Student: What chemical problem does this site on the bacterial large ribosomal subunit protein bL9 pose?

Tutor: It combines a helical surface with neighbouring loops, where small hydrophobic side chains lie among polar and charged ones. A binder has to cover the greasy parts while giving nearby polar groups a partner or access to water.

Student: We start with a nanobody, numbered sequentially along its chain.

Target: MQVIMTATGEVKQVPNGYARNYLLPHKLATAATPEAIVQADAQQAQRAADQAAQQSVYSALAAKVAGTTVTYEVKASEAGRLFRAVHAEDIVGQLQSQGIVVPALSVTVPPIKQVGAYEATLRLPDQPACHFTVTIIAQ

Starting binder: QVQLVESGGGLVQPGGSLRLSCAASRSLDSDYVMGWYRQAPGKERESVASHWSPDDIDYADSVKGRFTISRDNAKNTVYLQMNSLKPEDTAVYYCTTFNLRTDRVSWGQGTQVTVSS

Here is the predicted structure of the unmutated complex.
Amino acid sequence: MQVIMTATGEVKQVPNGYARNYLLPHKLATAATPEAIVQADAQQAQRAADQAAQQSVYSALAAKVAGTTVTYEVKASEAGRLFRAVHAEDIVGQLQSQGIVVPALSVTVPPIKQVGAYEATLRLPDQPACHFTVTIIAQ
Amino acid sequence: QVQLVESGGGLVQPGGSLRLSCAASRSLDSDYVMGWYRQAPGKERESVASHWSPDDIDYADSVKGRFTISRDNAKNTVYLQMNSLKPEDTAVYYCTTFNLRTDRVSWGQGTQVTVSS
């Protein structure tokens, strides 16, 4: 008989005795009625569509950021030492001020304490890591 | 939850034009990418056009030069102008929003576009 696995939503063909004596009584599966199959298939199609849209957006976002330079003007000493370290969250904010919105935790960079050019990494779900340049200059 | 309502689909001859509209239920800020996807029978949903900002728009290669996405923020509406339509453009067209902070996708119910002689 066909059943819908409770944990996964997967429609499976299983032996009748296994379904009737184990899966159904323990609520590990439900009966795969025509209506339940249509609903399970629709839910799977929707998840696939959401994942495809997510990957399309992340692929485009990575392409927009890869190899770019973000310039960040901050207060520094005459020797170029920053009064406050620049962290990844500051770089995310600077990208946003330039019209590029990225997820808050997608950027990795060591704390920056000196003016100069630094490599930052953008990591998005199921995308290759890409790199961009952060240039810190004195105000 | 953002609700999206598409309109403007229909039957058109090859070489013809259609304009799709998508109204959002509320104002969306810069955290949202608005766009259009399409799904032909037996195929996966594919991106057609994405509006990141007025100066940052992406198109699928198969529609570049023929389709134009635009956005009217005062009306919370995105448009897809489709010119020089081909039978290969036949699909259900879905309006989308993607929230860059939450990774949440919202879809309209879709509008059928059919290009046939």
């Amino acid at each position: 008989m066909q059943v819908i696995m409770t944990a996964t939503g997967e429609v499976k063909q299983v032996p009748n005795g296994y379904a009737r004596n184990y899966l159904l009584p323990h609520k590990l599966a439900t009966a795969a009625t025509p209506e339940a199959i249509v609903q399970a298939d629709a839910q799977q199609a929707q998840r696939a569509a959401d994942q495809a849209a997510q990957q399309s957006v992340y692929s485009a976002l990575a392409a927009k950021v890869a190899g770019t330079t973000v310039t960040y003007e901050v207060k520094a000493s005459e020797a170029g030492r920053l009064f406050r370290a620049v962290h990844a969250e500051d770089i995310v904010g600077q990208l946003q001020s330039q019209g590029i919105v990225v997820p808050a935790l997608s950027v990795t960079v060591p704390p920056i304490k000196q003016v100069g050019a630094y490599e930052a990494t953008l990591r998005l779900p199921d995308q290759p890591a890409c790199h961009f340049t952060v240039t810190i200059i004195a105000q | 939850q953002v609700q999206l309502v598409e309109s403007g689909g229909g039957l058109v001859q090859p070489g013809g034009s259609l304009r799709l509209s998508c109204a959002a239920s509320r104002s969306l800020d810069s955290d949202y990418v608005m766009g259009w996807y399409r799904q032909a029978p037996g195929k996966e949903r594919e991106s057609v056009a994405s509006h990141w900002s007025p100066d940052d728009i992406d198109y699928a290669d198969s529609v570049k030069g023929r389709f134009t996405i635009s956005r009217d923020n005062a009306k919370n509406t995105v448009y897809l102008q489709m010119n020089s339509l081909k039978p290969e453009d036949t699909a259900v067209y879905y309006c989308t929003t993607f929230n860059l902070r939450t990774d949440r996708v919202s879809w309209g119910q879709g509008t059928q576009v059919t290009v046939s002689s």

How do they meet?

Tutor: The binder's CDR2 loop covers the target's V57, A60, L61 and K64. CDR3 spans the helix and reaches the target's V101, while framework residues rest near the target's A49 and A53. The effects I describe come from structure prediction, not measurement, and real binding may differ.

Student: What does the swap D56E do?

Tutor: The modelled interface deteriorates. The binder's CDR2 residue 56 keeps its salt bridge to the target's K64, but binder W52 loses touch with target A60. The charge is unchanged, so the extra length may be nudging the loop.

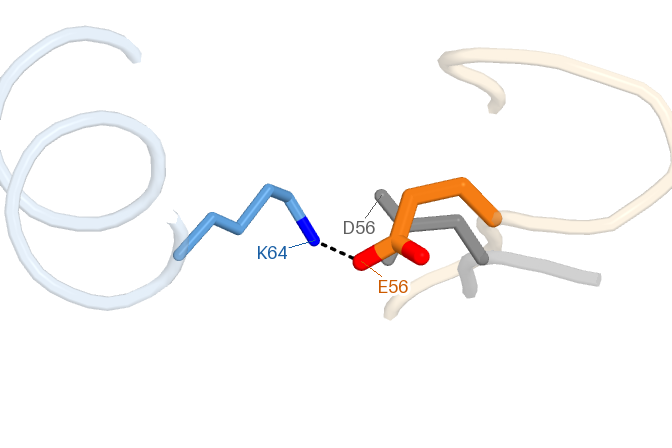
D56E beside the target's K64, with the old side chain gray, the new one orange and target residues blue. Here and below, any dashes link polar atoms that lie close in one sampled model; the text follows the consensus of the predictions, so the two can differ.

Student: And D58N, also in CDR2?

Tutor: It is predicted to be harmless. The neutral amide gives up a salt bridge and only grazes the target's K64, while binder D103 gains packing against target Y58. That bridge seems dispensable here, and the reference, our best design so far, stays the same.

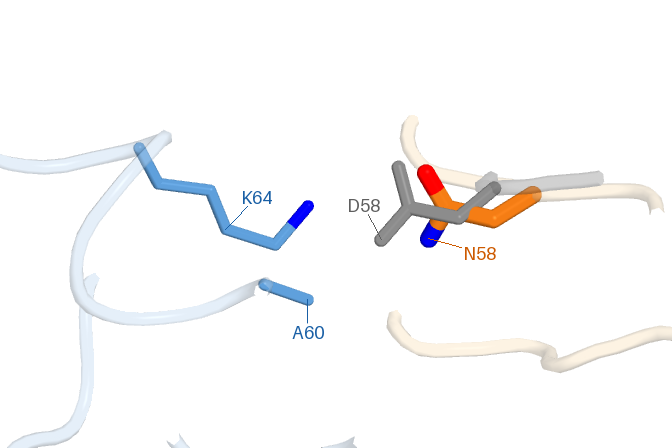
D58N with the target's A60 and K64.

Student: What about D31S in CDR1?

Tutor: The predicted effect is positive, and this mutant becomes the reference. Aspartate brushes the target's Q96 and V101, serine only V101. Such faint contacts explain little, though removing a charge beside a hydrophobic residue may help.

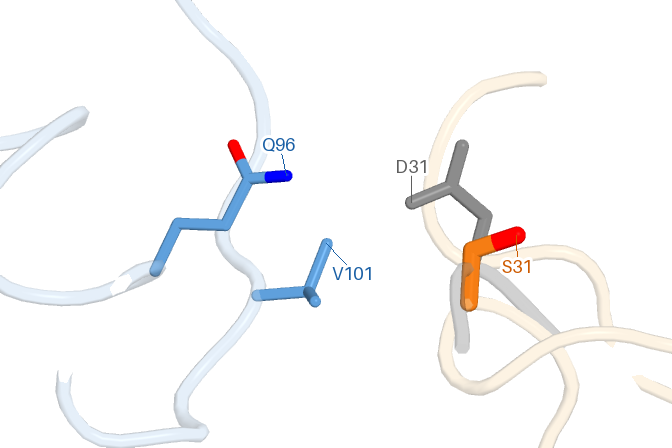
D31S with the target's Q96 and V101.

Student: How does D58E fare?

Tutor: It is predicted to be harmful. Glutamate still pairs with the target's K64, but the binder's D56 no longer packs against that lysine. Perhaps the longer acid disturbs how the two share it.

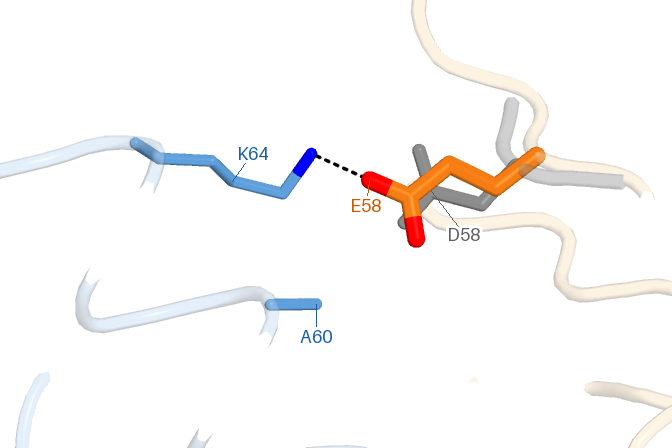
D58E with the target's A60 and K64.

Student: What happens with V105Y in CDR3?

Tutor: The modelled interface deteriorates sharply. Valine sits against the target's D50 and A53, whereas with tyrosine the binder cannot be placed reliably at all. I infer that there is too little room for a large ring against the helix.

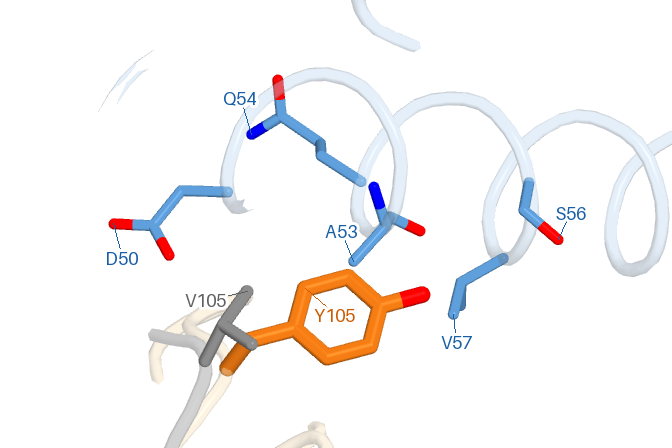
V105Y laid onto the earlier design's pose, with the target's D50, A53, Q54, S56 and V57.

Student: And L100M, in the same loop?

Tutor: That swap is predicted to be damaging. Methionine keeps leucine's contact with the target's V101 and extends to its P103, but binder W52 loses target A60. Extra reach on one side may come at the expense of fit on the other.

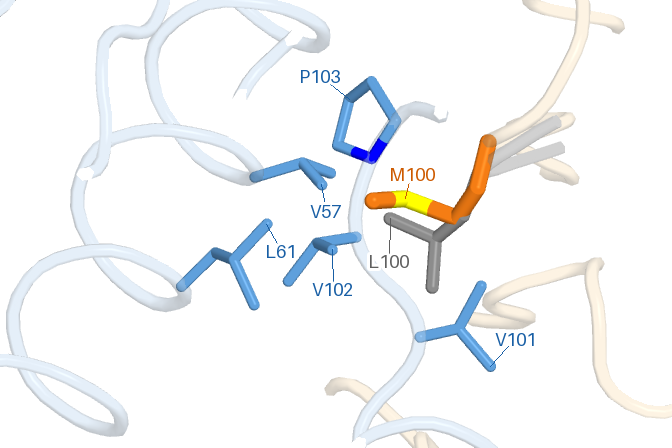
L100M with the target's V57, L61, V101, V102 and P103.

Student: What comes of S31M+D103H+V105H?

Tutor: The predicted effect is negative, and the binder docks differently. Its residue 31 moves from the target's V101 to A53 and Q54. Binder residue 103 loses its hydrogen bond to target Y58, and 105 leaves target D50 and A53, with both histidines only skimming the area around target V101. No single swap can be blamed.

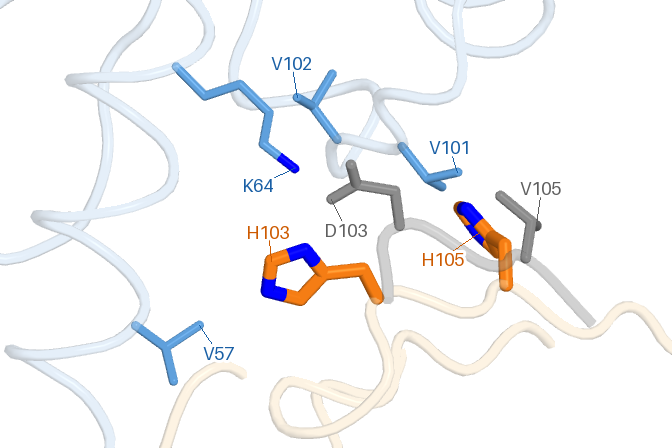
V105H and D103H, with the old binder laid onto the new pose, near the target's V57, K64, V101 and V102.

Student: What about D56Q?

Tutor: It is predicted to be very harmful. Glutamine still lies against the target's K64 but cannot form a salt bridge, and binder W52 loses both A60 and K64 on the target. Taken with D56E, this suggests that the position needs both negative charge and a short side chain.

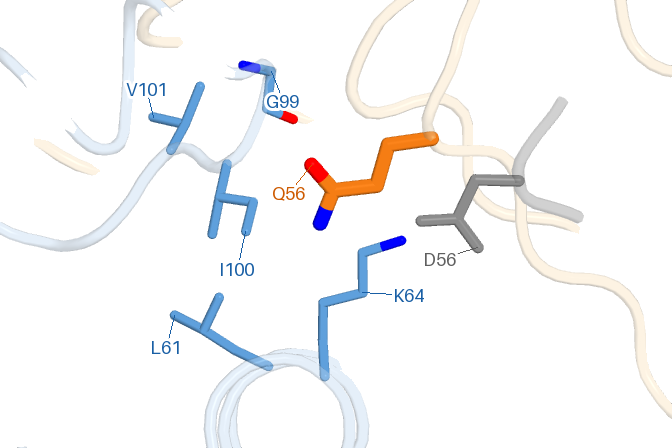
D56Q with the target's L61, K64, G99, I100 and V101.

Student: And D58W?

Tutor: The modelled interface deteriorates. The salt bridge to the target's K64 goes, and tryptophan finds no lasting partner. Since asparagine loses that bridge harmlessly, the bulky ring is a likelier cause than the missing charge.

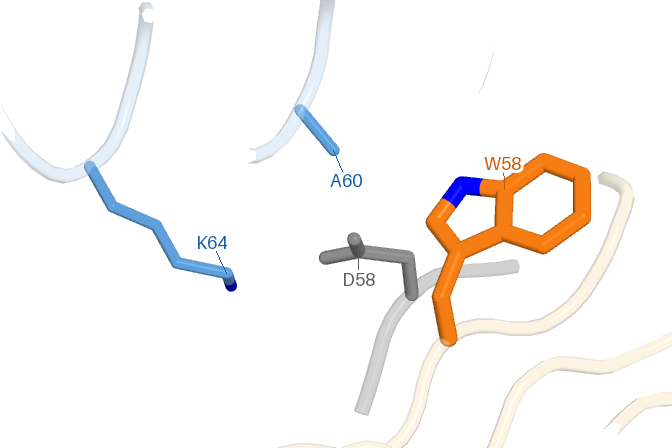
D58W with the target's A60 and K64.

Student: How does D58F+L100I+V105L compare?

Tutor: The combination is predicted to be tolerated, with no clear gain, so the reference stands. Phenylalanine abandons the target's K64, isoleucine extends from the target's V101 to V102 and P103, and leucine keeps the target's D50 and A53. Binder R101 also hydrogen-bonds to target Q96. Gains and losses could be cancelling.

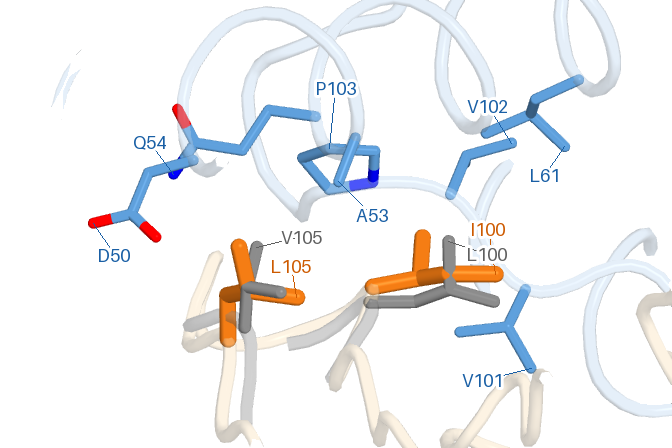
L100I and V105L with the target's D50, A53, Q54, L61, V101, V102 and P103.

Student: What does W52F+F98V+D103R do?

Tutor: The modelled interface improves, making this the new reference. The binder's F52 keeps the target's V57, A60 and K64 but releases L61. In CDR3, the smaller V98 touches target A53 and V57, where phenylalanine covered Q54, V57 and Y58. Binder R103 trades aspartate's hydrogen bond to target Y58 for packing against Y58 and P125, plus a backbone hydrogen bond with target Q54.

Elsewhere, binder V33 meets target V57, binder S53 bonds to the backbone of target G99, and binder L100 forms a backbone hydrogen bond with target Y58. The binder's R45 and V105 let go of the target's A49 and A53, respectively. Smaller side chains may let the loops settle closer, but the credit belongs to the swaps jointly.

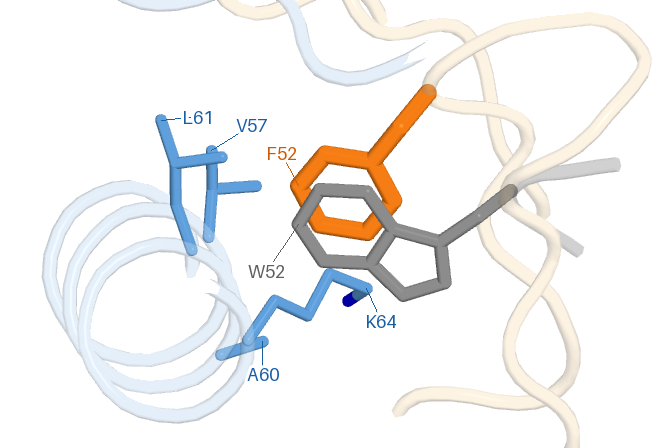
W52F with the target's V57, A60, L61 and K64.

Student: And S30H+S31T+F52L?

Tutor: The predicted effect is strongly negative. In CDR1, H30 turns fleeting contacts into a hydrogen bond with the target's Q96 and packing against its V101, which T31 just brushes. But the binder's L52 retains only target A60, and the hydrogen bonds of binder S53 and L100 vanish, along with binder D58's salt bridge. Losing the aromatic ring is a plausible cause, though it is not isolated.

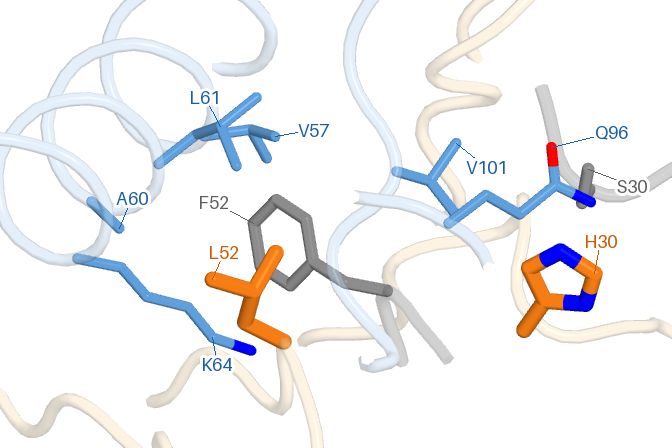
F52L and S30H with the target's V57, A60, L61, K64, Q96 and V101.

Student: What about R101E in CDR3?

Tutor: It is predicted to be advantageous, and the reference now carries it. Arginine has no persistent partner at this stage, whereas glutamate rests against the target's P103 and hydrogen-bonds to the backbone of its A104. A carboxylate is well suited to accepting a bond from a backbone NH, which probably explains the gain.

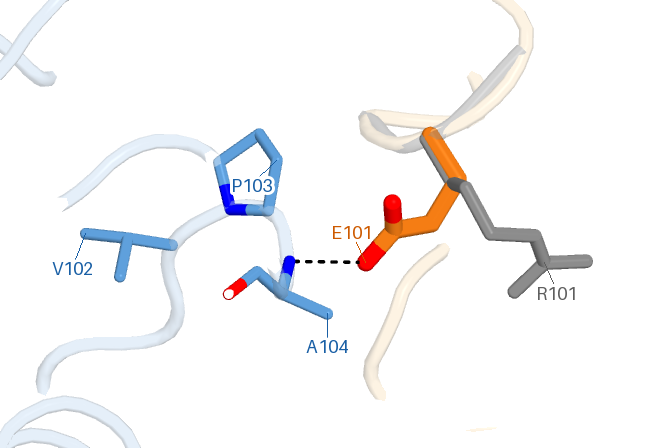
R101E with the target's V102, P103 and A104.

Student: How does V33E+D58Y+R103H fare?

Tutor: The modelled interface deteriorates severely, with no dependable docking left. In the reference, these binder positions engage the target's V57, its K64, and its Q54, Y58 and P125, respectively. Putting a charge against hydrophobic V57 could be costly, but the other swaps may contribute too.

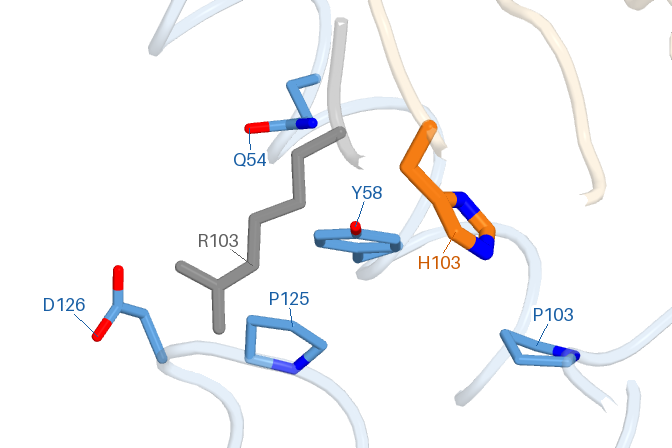
R103H with the target's Q54, Y58, P103, P125 and D126.

Student: And R103Y on its own?

Tutor: It is predicted to be harmful. Tyrosine keeps the backbone hydrogen bond with the target's Q54 and the packing against its Y58 and P125, yet binder L100 loses its backbone hydrogen bond with target Y58. A rigid ring may fit less comfortably than flexible arginine and shift the loop.

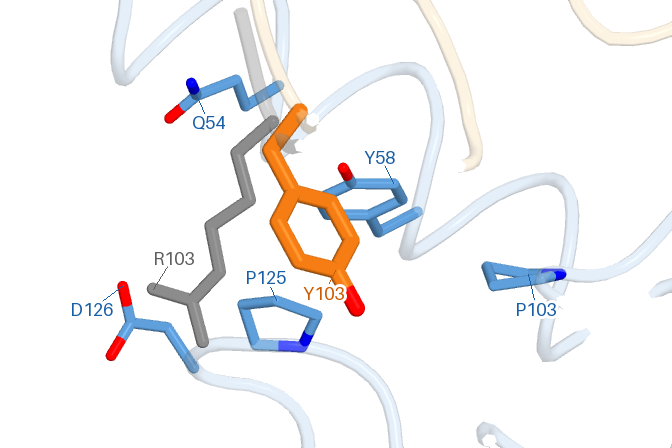
R103Y with the target's Q54, Y58, P103, P125 and D126.

Student: What does D58E do in the present reference?

Tutor: Here the predicted effect is neutral, and the swap is not kept. The salt bridge to the target's K64 persists, and this time binder D56 keeps its packing. The cost of the longer acid seems to depend on its surroundings.

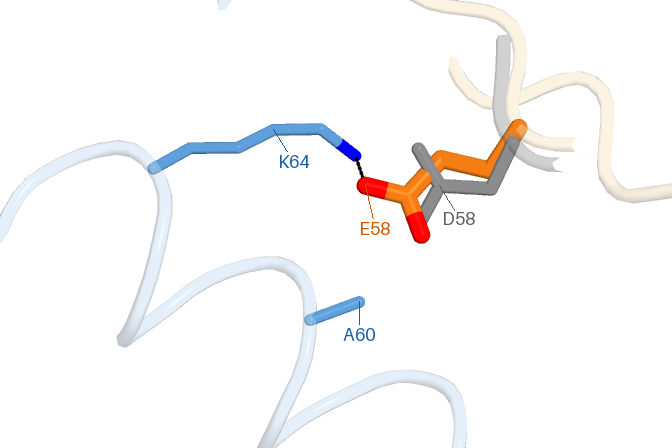
D58E with the target's A60 and K64.

Student: What about S31F+F52Y+D55N?

Tutor: This mutant is predicted to be tolerated, leaving the reference in place. The binder's F31 makes fuller contact with the target's V101 than serine does, while Y52 keeps target V57 but loses A60 and K64. Binder residue 55 stays clear of the target either way. A gain might be offsetting a loss.

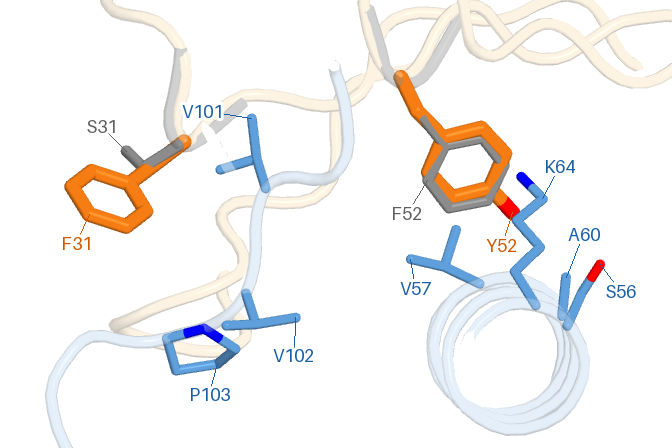
F52Y and S31F with the target's S56, V57, A60, K64, V101, V102 and P103.

Student: And S31Y?

Tutor: It is predicted to be harmless, but no better. Tyrosine leans on the target's V101, which serine scarcely reaches, so extra contact here apparently adds little. Serine stays.

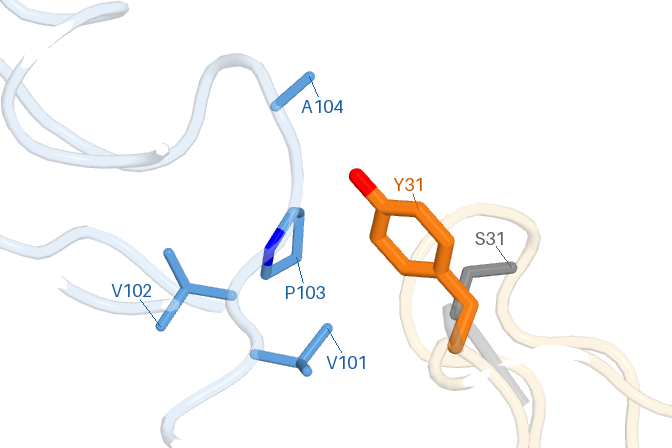
S31Y with the target's V101, V102, P103 and A104.

Student: Which design comes out best overall?

Tutor: The one carrying D31S+W52F+F98V+R101E+D103R. Its modelled interface is much improved over the start and is predicted with confidence.

Final binder: QVQLVESGGGLVQPGGSLRLSCAASRSLDSSYVMGWYRQAPGKERESVASHFSPDDIDYADSVKGRFTISRDNAKNTVYLQMNSLKPEDTAVYYCTTVNLETRRVSWGQGTQVTVSS

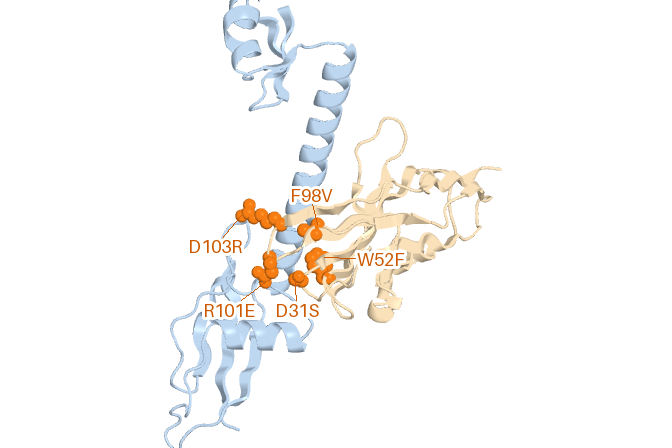
The whole final complex, with the target pale blue, the binder pale orange and side chains that differ from the start as orange spheres.

Student: So what does this target want from a binder?

Tutor: The predictions favor compact hydrophobic cover for the target's A53 and V57, supplied by the binder's V33, Y37 and V98, with an aromatic ring at binder position 52 reaching toward target A60 and K64. That lysine is best met by aspartate at binder position 56. Binder position 58 is more forgiving, as is 31 once its aspartate is gone.

In CDR3, they favor leucine at 100 against the target's Y58, L61 and V101, glutamate at 101 for the backbone of target A104, and arginine at 103 across target Y58 and P125. A modest aliphatic side chain at binder position 105 suits the helix near target D50, beside the binder's framework W107. Binder S30 and S53 add hydrogen bonds to target Q96 and G99.

On the binder, the predictions argue against lengthening or neutralising D56, and against tryptophan at 58, methionine at 100 and tyrosine at 103 or 105. Leucine at 52 and a charge at 33 are suspect, though seen only alongside other swaps. Above all, they favor swaps that preserve their neighbours' contacts, since a local gain can coincide with a poorer fit elsewhere.